Researcher: How does the starting design, an antibody Fv, sit on this MoaD/ThiS family protein from Paenibacillaceae?

Target: MRIEASVPGLLTDCTGGRAKFPLEADTLREALDRMFSDYPLLKRHVYNENGEVRKHVLLCYNKDNIDWLDDLDIPLRPGDKLFVMQLVSGG

Starting Fv: VH: QVQLQQSDAELVKPGASVKISCKASGYTSDIPLLHWVKQKPEQGLEWIGYIFIYSGKGKYNEKFKGKATLTADKSSSTAYMQLNSLTSEDSAVYFCKMNDGPYWGQGTTLTVSS VL: DIVMTQSQKFMSTSLGNRVSVTCKASQNIDKYVAWFQQKPGQSPKTLIYSASIRASGVPDRFTGSGSGTDFTLTINNVQSEDLAEYFCQQYDDLPFTFGGGTKLEIK

Backbone model:
Amino acid sequence: MRIEASVPGLLTDCTGGRAKFPLEADTLREALDRMFSDYPLLKRHVYNENGEVRKHVLLCYNKDNIDWLDDLDIPLRPGDKLFVMQLVSGG
Amino acid sequence: QVQLQQSDAELVKPGASVKISCKASGYTSDIPLLHWVKQKPEQGLEWIGYIFIYSGKGKYNEKFKGKATLTADKSSSTAYMQLNSLTSEDSAVYFCKMNDGPYWGQGTTLTVSS
Amino acid sequence: DIVMTQSQKFMSTSLGNRVSVTCKASQNIDKYVAWFQQKPGQSPKTLIYSASIRASGVPDRFTGSGSGTDFTLTINNVQSEDLAEYFCQQYDDLPFTFGGGTKLEIK
């Protein structure tokens, strides 16, 4: 399944200059794994040195922070989107 | 031309509740998110929490759990903050702030008069 | 909670001067600092985020610097409209917290 991922403008240097880009995955877990495997610099901005998502970073699947989901092995559907967001942004 | 329009100033008695609104317009985000901030003249600024307008979910500063309840109405793009069991310590200016960009609401002054 | 300390509560300067507002975090917060300007009777406005990145529409005479625990907002060529209170905020860890503010007077 091909879905669209988005990053904030500040992080586009980590994703080849693209604010939006495709991911090929069958589940949300696979999509997250592929995104951070493809873009290791992005991973560094999302996760701290303890492997935890930074408190000002949100990983959102469609409308929801993934921390609010029961399971990440969710099958992806056409039109699904993955967002990397930062809680303090000047634009 | 993002605009955040907050409800008018409130004068209320201790023990009452109040509901402050923040209507967002002109934003381009697919998943708009608003922060709420409390400002007292001599005590500065405090972050209350955030809410996603479309899902109505968010997160609170632990200090404000039980005091503040954040809700949203997707159809009107309006976020709400209800403050319960009001005391003089709740007298402040309350701002909403769009997560993306520099945009803040005009503030809502709450006065809790004993 | 992470404490953000702005040791100067008041500062005074003259038009055209350079002024620096400082902010110290109680722990390493990397670059996760924002600066806000609040003019008298107005809402705050975001000036700087990520320690050094100017928000949209902010003049380039406002610059941010620092990392770790020590952060600085510098205003070059101070203008009369810069009369305001300036706040730092950390967003490395929850709850996000603000400094106590620095009021800038222009003589």
């Amino acid at each position: 399944m091909r879905i669209e991922a988005s990053v904030p403008g500040l992080l586009t240097d980590c994703t080849g200059g693209r604010a939006k880009f495709p991911l090929e995955a069958d589940t949300l877990r696979e999509a997250l794994d592929r995104m951070f495997s493809d873009y290791p610099l992005l991973k560094r901005h999302v996760y701290n040195e303890n492997g935890e998502v930074r408190k000002h970073v949100l990983l959102c699947y469609n409308k929801d922070n993934i921390d609010w989901l029961d399971d990440l092995d969710i099958p992806l559907r056409p039109g699904d989107k993955l967002f990397v967001m930062q809680l303090v942004s000047g634009g | 031309q993002v605009q955040l329009q907050q409800s008018d100033a409130e004068l209320v008695k201790p023990g009452a509740s109040v509901k402050i609104s923040c209507k967002a317009s002109g934003y381009t985000s697919d998943i708009p998110l608003l922060h709420w901030v409390k400002q007292k003249p001599e005590q500065g600024l405090e972050w209350i929490g955030y809410i996603f307008i479309y899902s109505g979910k968010g997160k609170y500063n632990e200090k404000f759990k039980g005091k503040a309840t954040l809700t949203a109405d997707k159809s009107s793009s309006t976020a709400y903050m209800q403050l319960n069991s009001l005391t003089s310590e709740d007298s402040a200016v309350y701002f909403c702030k769009m997560n993306d960009g520099p945009y803040w609401g005009q503030g809502t002054t709450l006065t809790v008069s004993s | 909670d992470i404490v953000m300390t702005q040791s100067q509560k008041f500062m005074s300067t003259s038009l055209g001067n350079r002024v620096s507002v400082t902010c110290k975090a109680s722990q390493n917060i990397d670059k996760y600092v924002a600066w806000f300007q609040q003019k008298p009777g107005q809402s705050p406005k975001t000036l700087i985020y990520s320690a050094s990145i100017r928000a949209s529409g902010v003049p380039d005479r406002f610059t941010g610097s620092g990392s770790g625990t020590d952060f600085t907002l510098t205003i070059n060529n101070v203008q009369s409209e810069d009369l305001a209170e300036y706040f730092c905020q950390q967003y490395d860890d929850l709850p996000f917290t603000f400094g106590g503010g620095t009021k800038l007077e222009i003589k």

Modeller: The heavy chain (HC) covers a strand surface formed by the target's Leu58, Cys60, Phe83 and Met85. The light chain (LC) meets its His56, and both chains hold its tail, Leu87 to Gly90. Numbering is sequential along each chain, and residues without HC or LC are the target's. All structures and outcomes are computed, not measured, with each edit judged by how a prediction model rates the interface.

Researcher: What happens with HC I31H in CDR-H1 and LC Y32E in CDR-L1?

Modeller: Predicted affinity is lower. HC Ile31 lies against Cys60, Phe83 and Met85, while histidine keeps only Phe83. LC Glu32 retains His56 but loses Arg54. Either loss could be responsible.

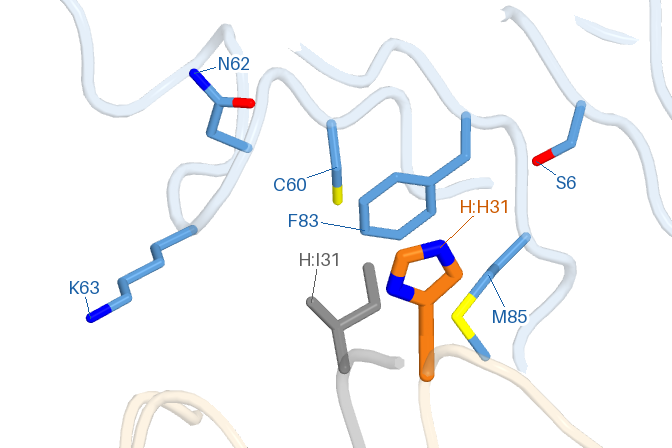
HC I31H near Cys60, Phe83 and Met85, with the old side chain gray, the new one orange and target residues blue. The close-ups each come from a single predicted structure, whose polar contacts are dashed; the text goes by what most predictions agree on, which may be fewer bonds.

Researcher: And HC K57V, in CDR-H2?

Modeller: It is expected to hurt. Valine still touches Trp68 but gives up lysine's salt bridge to Asp64, which suggests this position needs a polar tip.

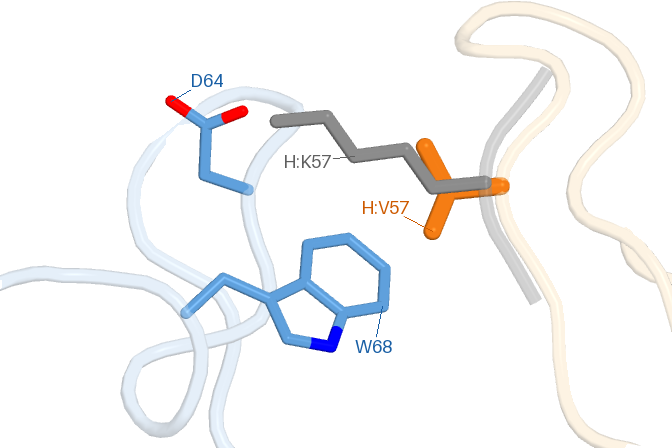
HC K57V beside Asp64 and Trp68.

Researcher: What about LC Y91F, in CDR-L3?

Modeller: Predicted affinity decreases. Phenylalanine keeps Val88 but loses both the packing and the backbone hydrogen bond to His56. As only a hydroxyl is removed, that group may help position the residue.

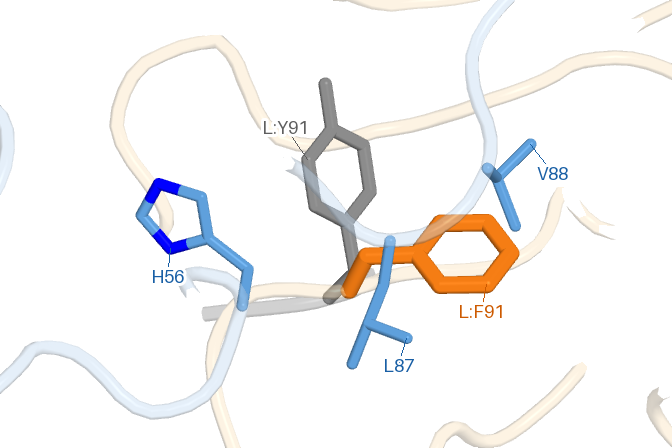
LC Y91F with His56, Leu87 and Val88.

Researcher: How does HC I31Y fare with HC D100N, in CDR-H3?

Modeller: This design is far less likely to bind, by the model. It has no reliable placement, so its contacts cannot be read. Tyrosine may crowd the Cys60 patch, but the charge removed near Ser89 could also matter.

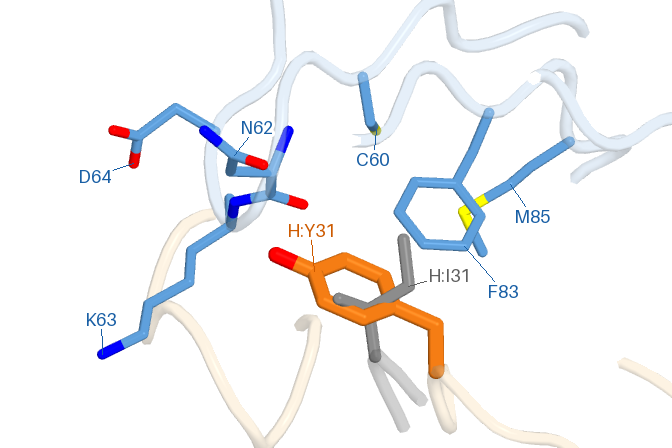
HC I31Y, overlaid on the earlier design's pose, near Cys60, Phe83 and Met85.

Researcher: What of HC L33M, in CDR-H1, with LC Y91L?

Modeller: The pair is inferior by the score. Methionine keeps Leu87 and adds Leu58, though HC Tyr50 loses Leu58. LC Leu91 lets go of His56, as phenylalanine did, which plausibly contributes.

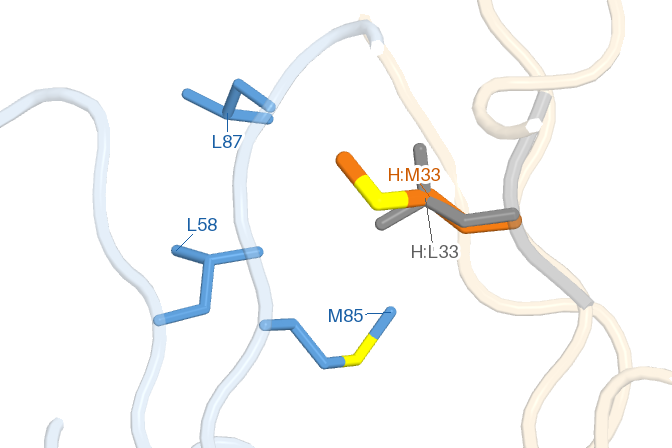
HC L33M among Leu58, Met85 and Leu87.

Researcher: And HC Y50M in CDR-H2 with LC L94Q in CDR-L3?

Modeller: Predicted affinity is lower. The HC Tyr50 ring spans Leu58 and Leu87, whereas methionine reaches only Leu87, and HC Leu33 and HC His35 slip off that residue. LC Gln94 also loses a faint contact with Lys55. Thinner cover of the two leucines is a likely cause.

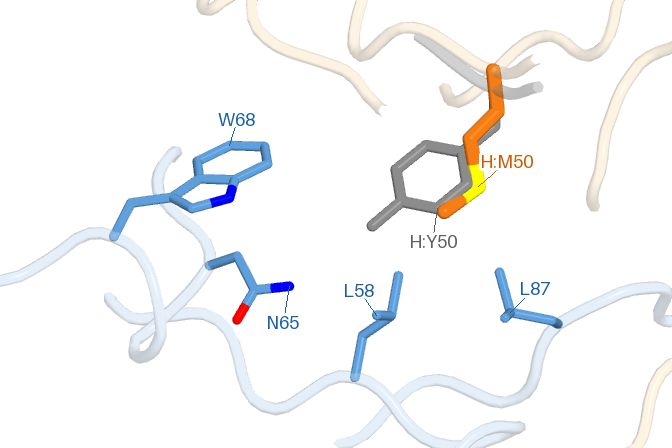
HC Y50M near Leu58 and Leu87.

Researcher: What does HC F52M do, in CDR-H2?

Modeller: Predicted affinity increases, making this the running best. Phenylalanine packs against Leu58, Cys60, Trp68 and Met85, while methionine only grazes Leu58, Cys60, Lys63 and Asn65. The contacts don't explain the gain, although a flexible chain may fit more easily than a ring.

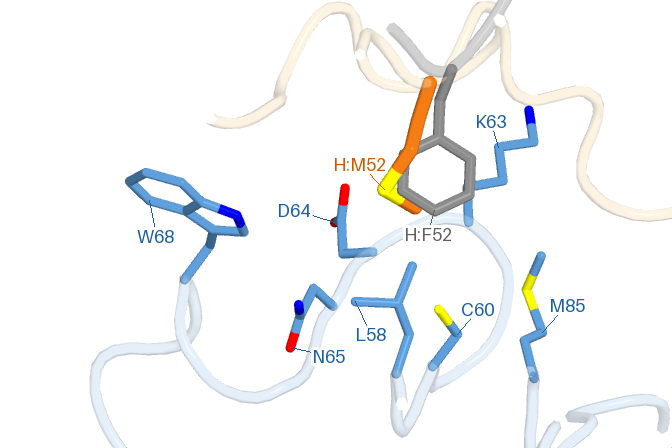
HC F52M amid Leu58, Cys60, Trp68 and Met85.

Researcher: With that carried forward, what about LC S50T in CDR-L2?

Modeller: Predicted affinity is about the same. Both side chains just brush Leu10, so the extra methyl seems to add little, and the edit is not kept.

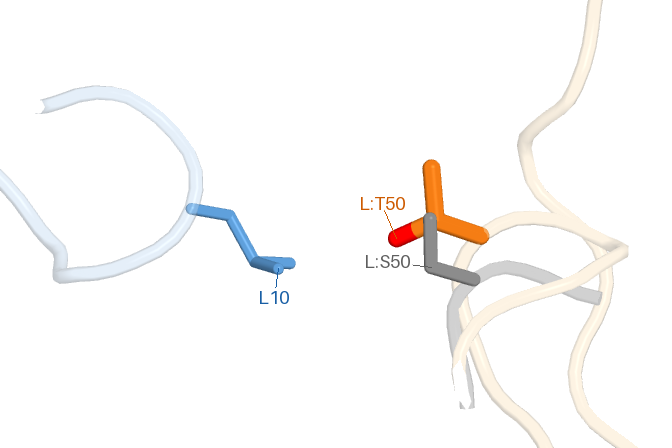
LC S50T beside Leu10.

Researcher: And LC Y32F with LC S50E?

Modeller: They are level with the running best by the score, and are set aside. LC Phe32 adds Arg54 to its His56 contact, and LC Glu50 rests on Leu10 and hydrogen bonds to Gln86. The cost of shedding water from glutamate might offset these additions.

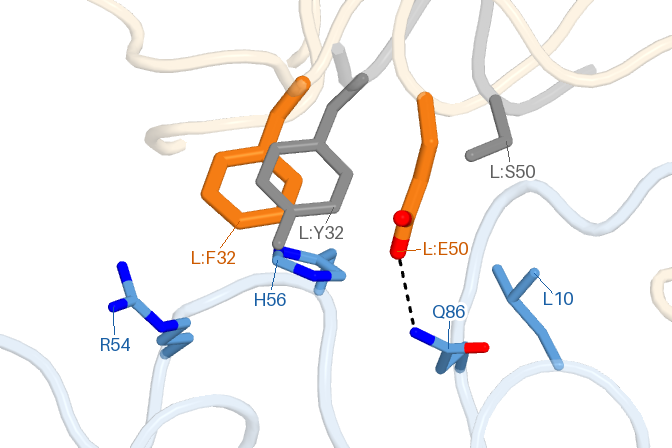
LC Y32F and LC S50E with Leu10, Arg54, His56 and Gln86.

Researcher: How about HC I31R with LC D93F, in CDR-L3?

Modeller: Predicted affinity is much lower. Arginine keeps Phe83 and Met85 but loses Cys60, and brings charge to a nonpolar patch. LC Phe93 removes an acid near Lys55 and still hardly touches it. Either could be costly.

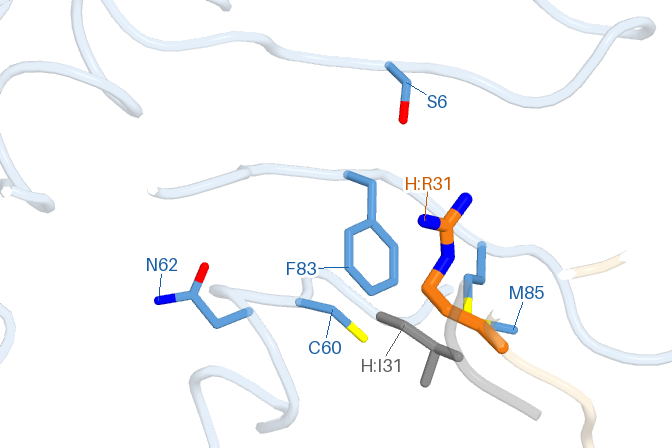
HC I31R near Cys60, Phe83 and Met85.

Researcher: What about LC S56K, in CDR-L2?

Modeller: The design is less likely to bind, by the model. Serine lightly touches Gly90, while lysine finds no lasting partner. A small residue may suit the tail better, though so faint a contact is thin evidence.

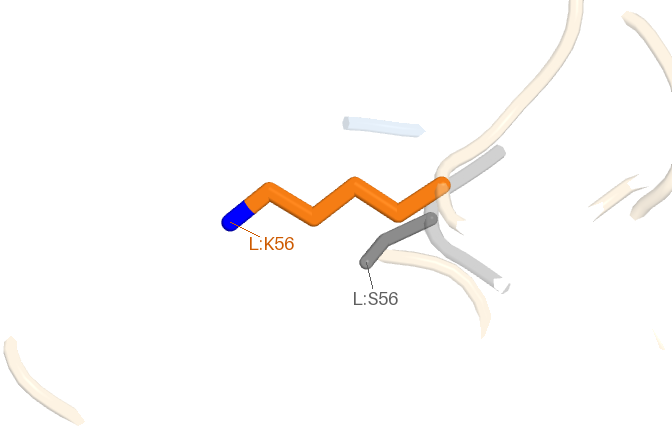
LC S56K, with no target residue close enough to draw.

Researcher: And HC N99K, in CDR-H3?

Modeller: It is expected neither to help nor to hurt, and is not kept. Lysine gives up hydrogen bonds to the Gln86 and Val88 backbone but gains Met85, retaining Leu87 and the backbone pairing with Ser89. HC His35 also gains a bond to the Leu87 backbone, so the changes may balance.

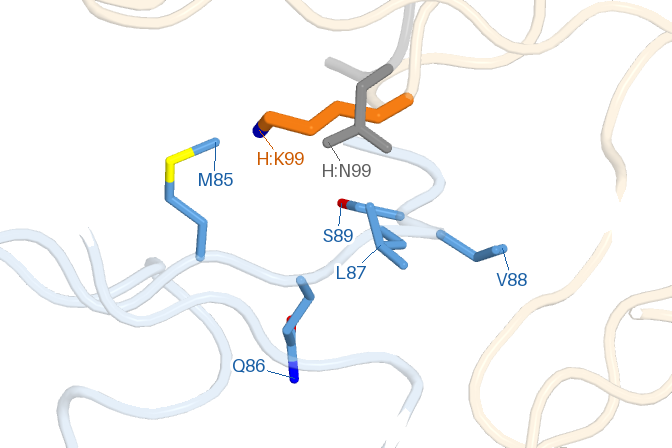
HC N99K along Met85 to Ser89.

Researcher: What comes of HC K97G in CDR-H3 with LC Y49F in the framework?

Modeller: Together they are expected to hurt. Glycine loses a marginal contact with Ser89, and LC Phe49 keeps Leu10 but drops Gly90. HC His35 picks up Val88 and Ser89, so the tail may settle differently.

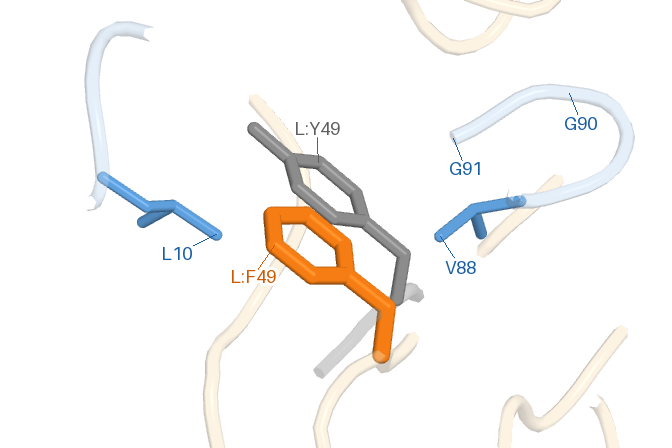
LC Y49F with Leu10, Val88, Gly90 and Gly91.

Researcher: And HC Y54W with HC S55D, both in CDR-H2?

Modeller: That design is far inferior by the score. Tryptophan leans on Lys63 as tyrosine does, and aspartate loses serine's slight contact with Asp64. Such small changes don't explain the drop, though repulsion from Asp64 or added bulk might.

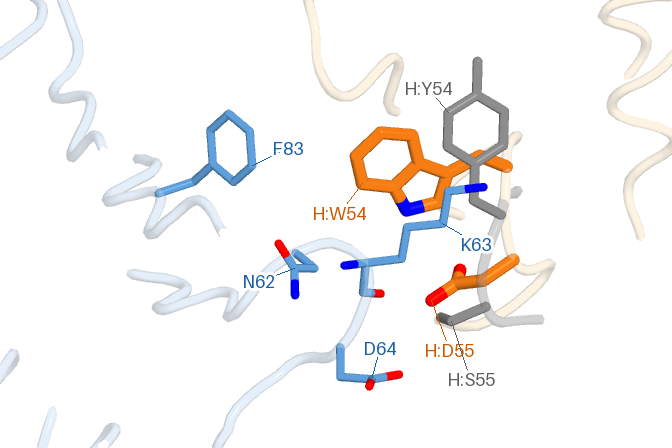
HC Y54W and HC S55D near Lys63 and Asp64.

Researcher: What about HC M52L with HC K57Q?

Modeller: Predicted affinity is higher, and both join the running best. Leucine only skims Leu58 and Lys63. HC Lys57 by now touches just Trp68, whereas glutamine keeps that contact and hydrogen bonds to Asp64 and the Asn65 backbone. Its amide can make bonds that valine cannot, but neither edit is isolated.

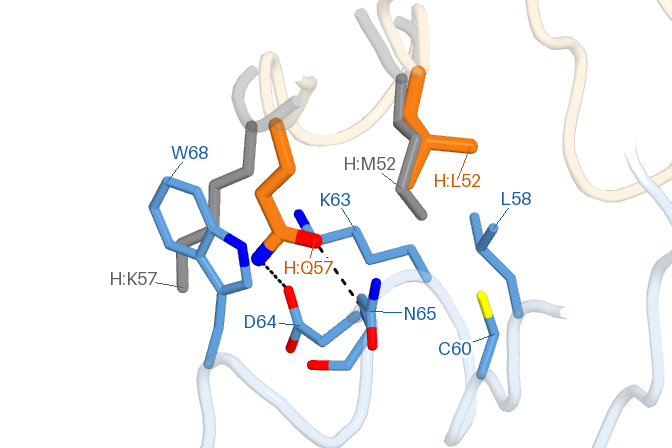
HC K57Q and HC M52L with Leu58, Asp64, Asn65 and Trp68.

Researcher: And LC Y91R?

Modeller: Predicted affinity decreases. Arginine keeps Val88 and bonds to the Gly91 backbone, but abandons His56. Phenylalanine and leucine lose it too, suggesting that tyrosine's hold on His56 matters.

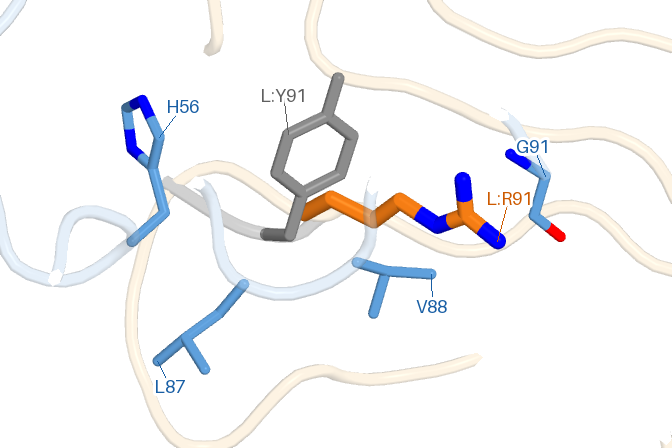
LC Y91R with His56, Val88 and Gly91.

Researcher: How do HC D30E and HC H35V fare, both in CDR-H1?

Modeller: They are superior by the score and are kept. Aspartate touches only Phe83, while the longer glutamate also forms salt bridges with Lys20 and Lys81, despite nearby Glu4. Valine retains only a trace of histidine's contact with Leu87. The salt bridges are the likelier cause, but the edits come together.

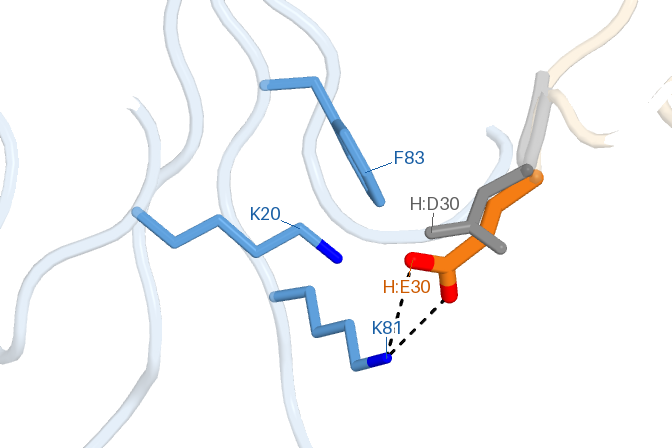
HC D30E with Lys20, Lys81 and Phe83.

Researcher: Which design is best overall?

Modeller: That one, carrying HC D30E, H35V, F52L and K57Q with the LC unchanged. Its predicted affinity is far higher than the start's, and the model is confident in its interface.

Final Fv: VH: QVQLQQSDAELVKPGASVKISCKASGYTSEIPLLVWVKQKPEQGLEWIGYILIYSGQGKYNEKFKGKATLTADKSSSTAYMQLNSLTSEDSAVYFCKMNDGPYWGQGTTLTVSS VL: DIVMTQSQKFMSTSLGNRVSVTCKASQNIDKYVAWFQQKPGQSPKTLIYSASIRASGVPDRFTGSGSGTDFTLTINNVQSEDLAEYFCQQYDDLPFTFGGGTKLEIK

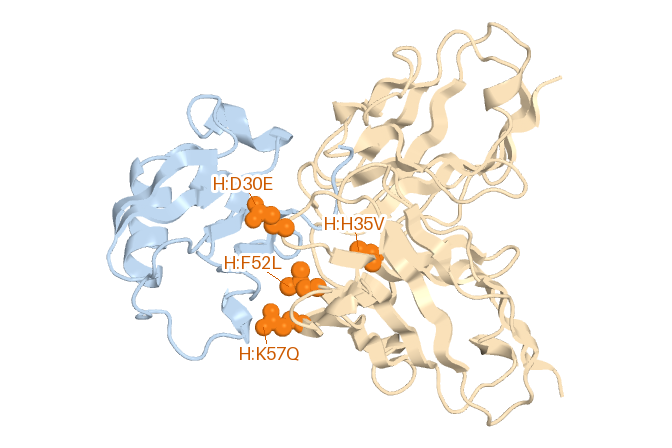
The final complex, target pale blue and binder pale orange, with side chains that differ from the start as orange spheres.

Researcher: So what does this target want from a binder?

Modeller: The predictions favor nonpolar cover of the strand surface and Leu87: isoleucine at HC 31, leucine at HC 33, tyrosine at HC 50 and an aliphatic residue at HC 52. Around it, they favor a long acid at HC 30 for Lys20 and Lys81, and a polar tip at HC 57 for Asp64. LC Tyr91 holds His56, while HC 99 to 101, LC Tyr49 and LC Ser56 secure the tail.

They argue against replacing LC Tyr91, or using valine at HC 57 or lysine at LC 56. Less certainly, since those edits come in pairs, they disfavor bulky or polar residues at HC 31, and HC Trp54 with HC Asp55. Extra contacts alone do not ensure higher predicted affinity.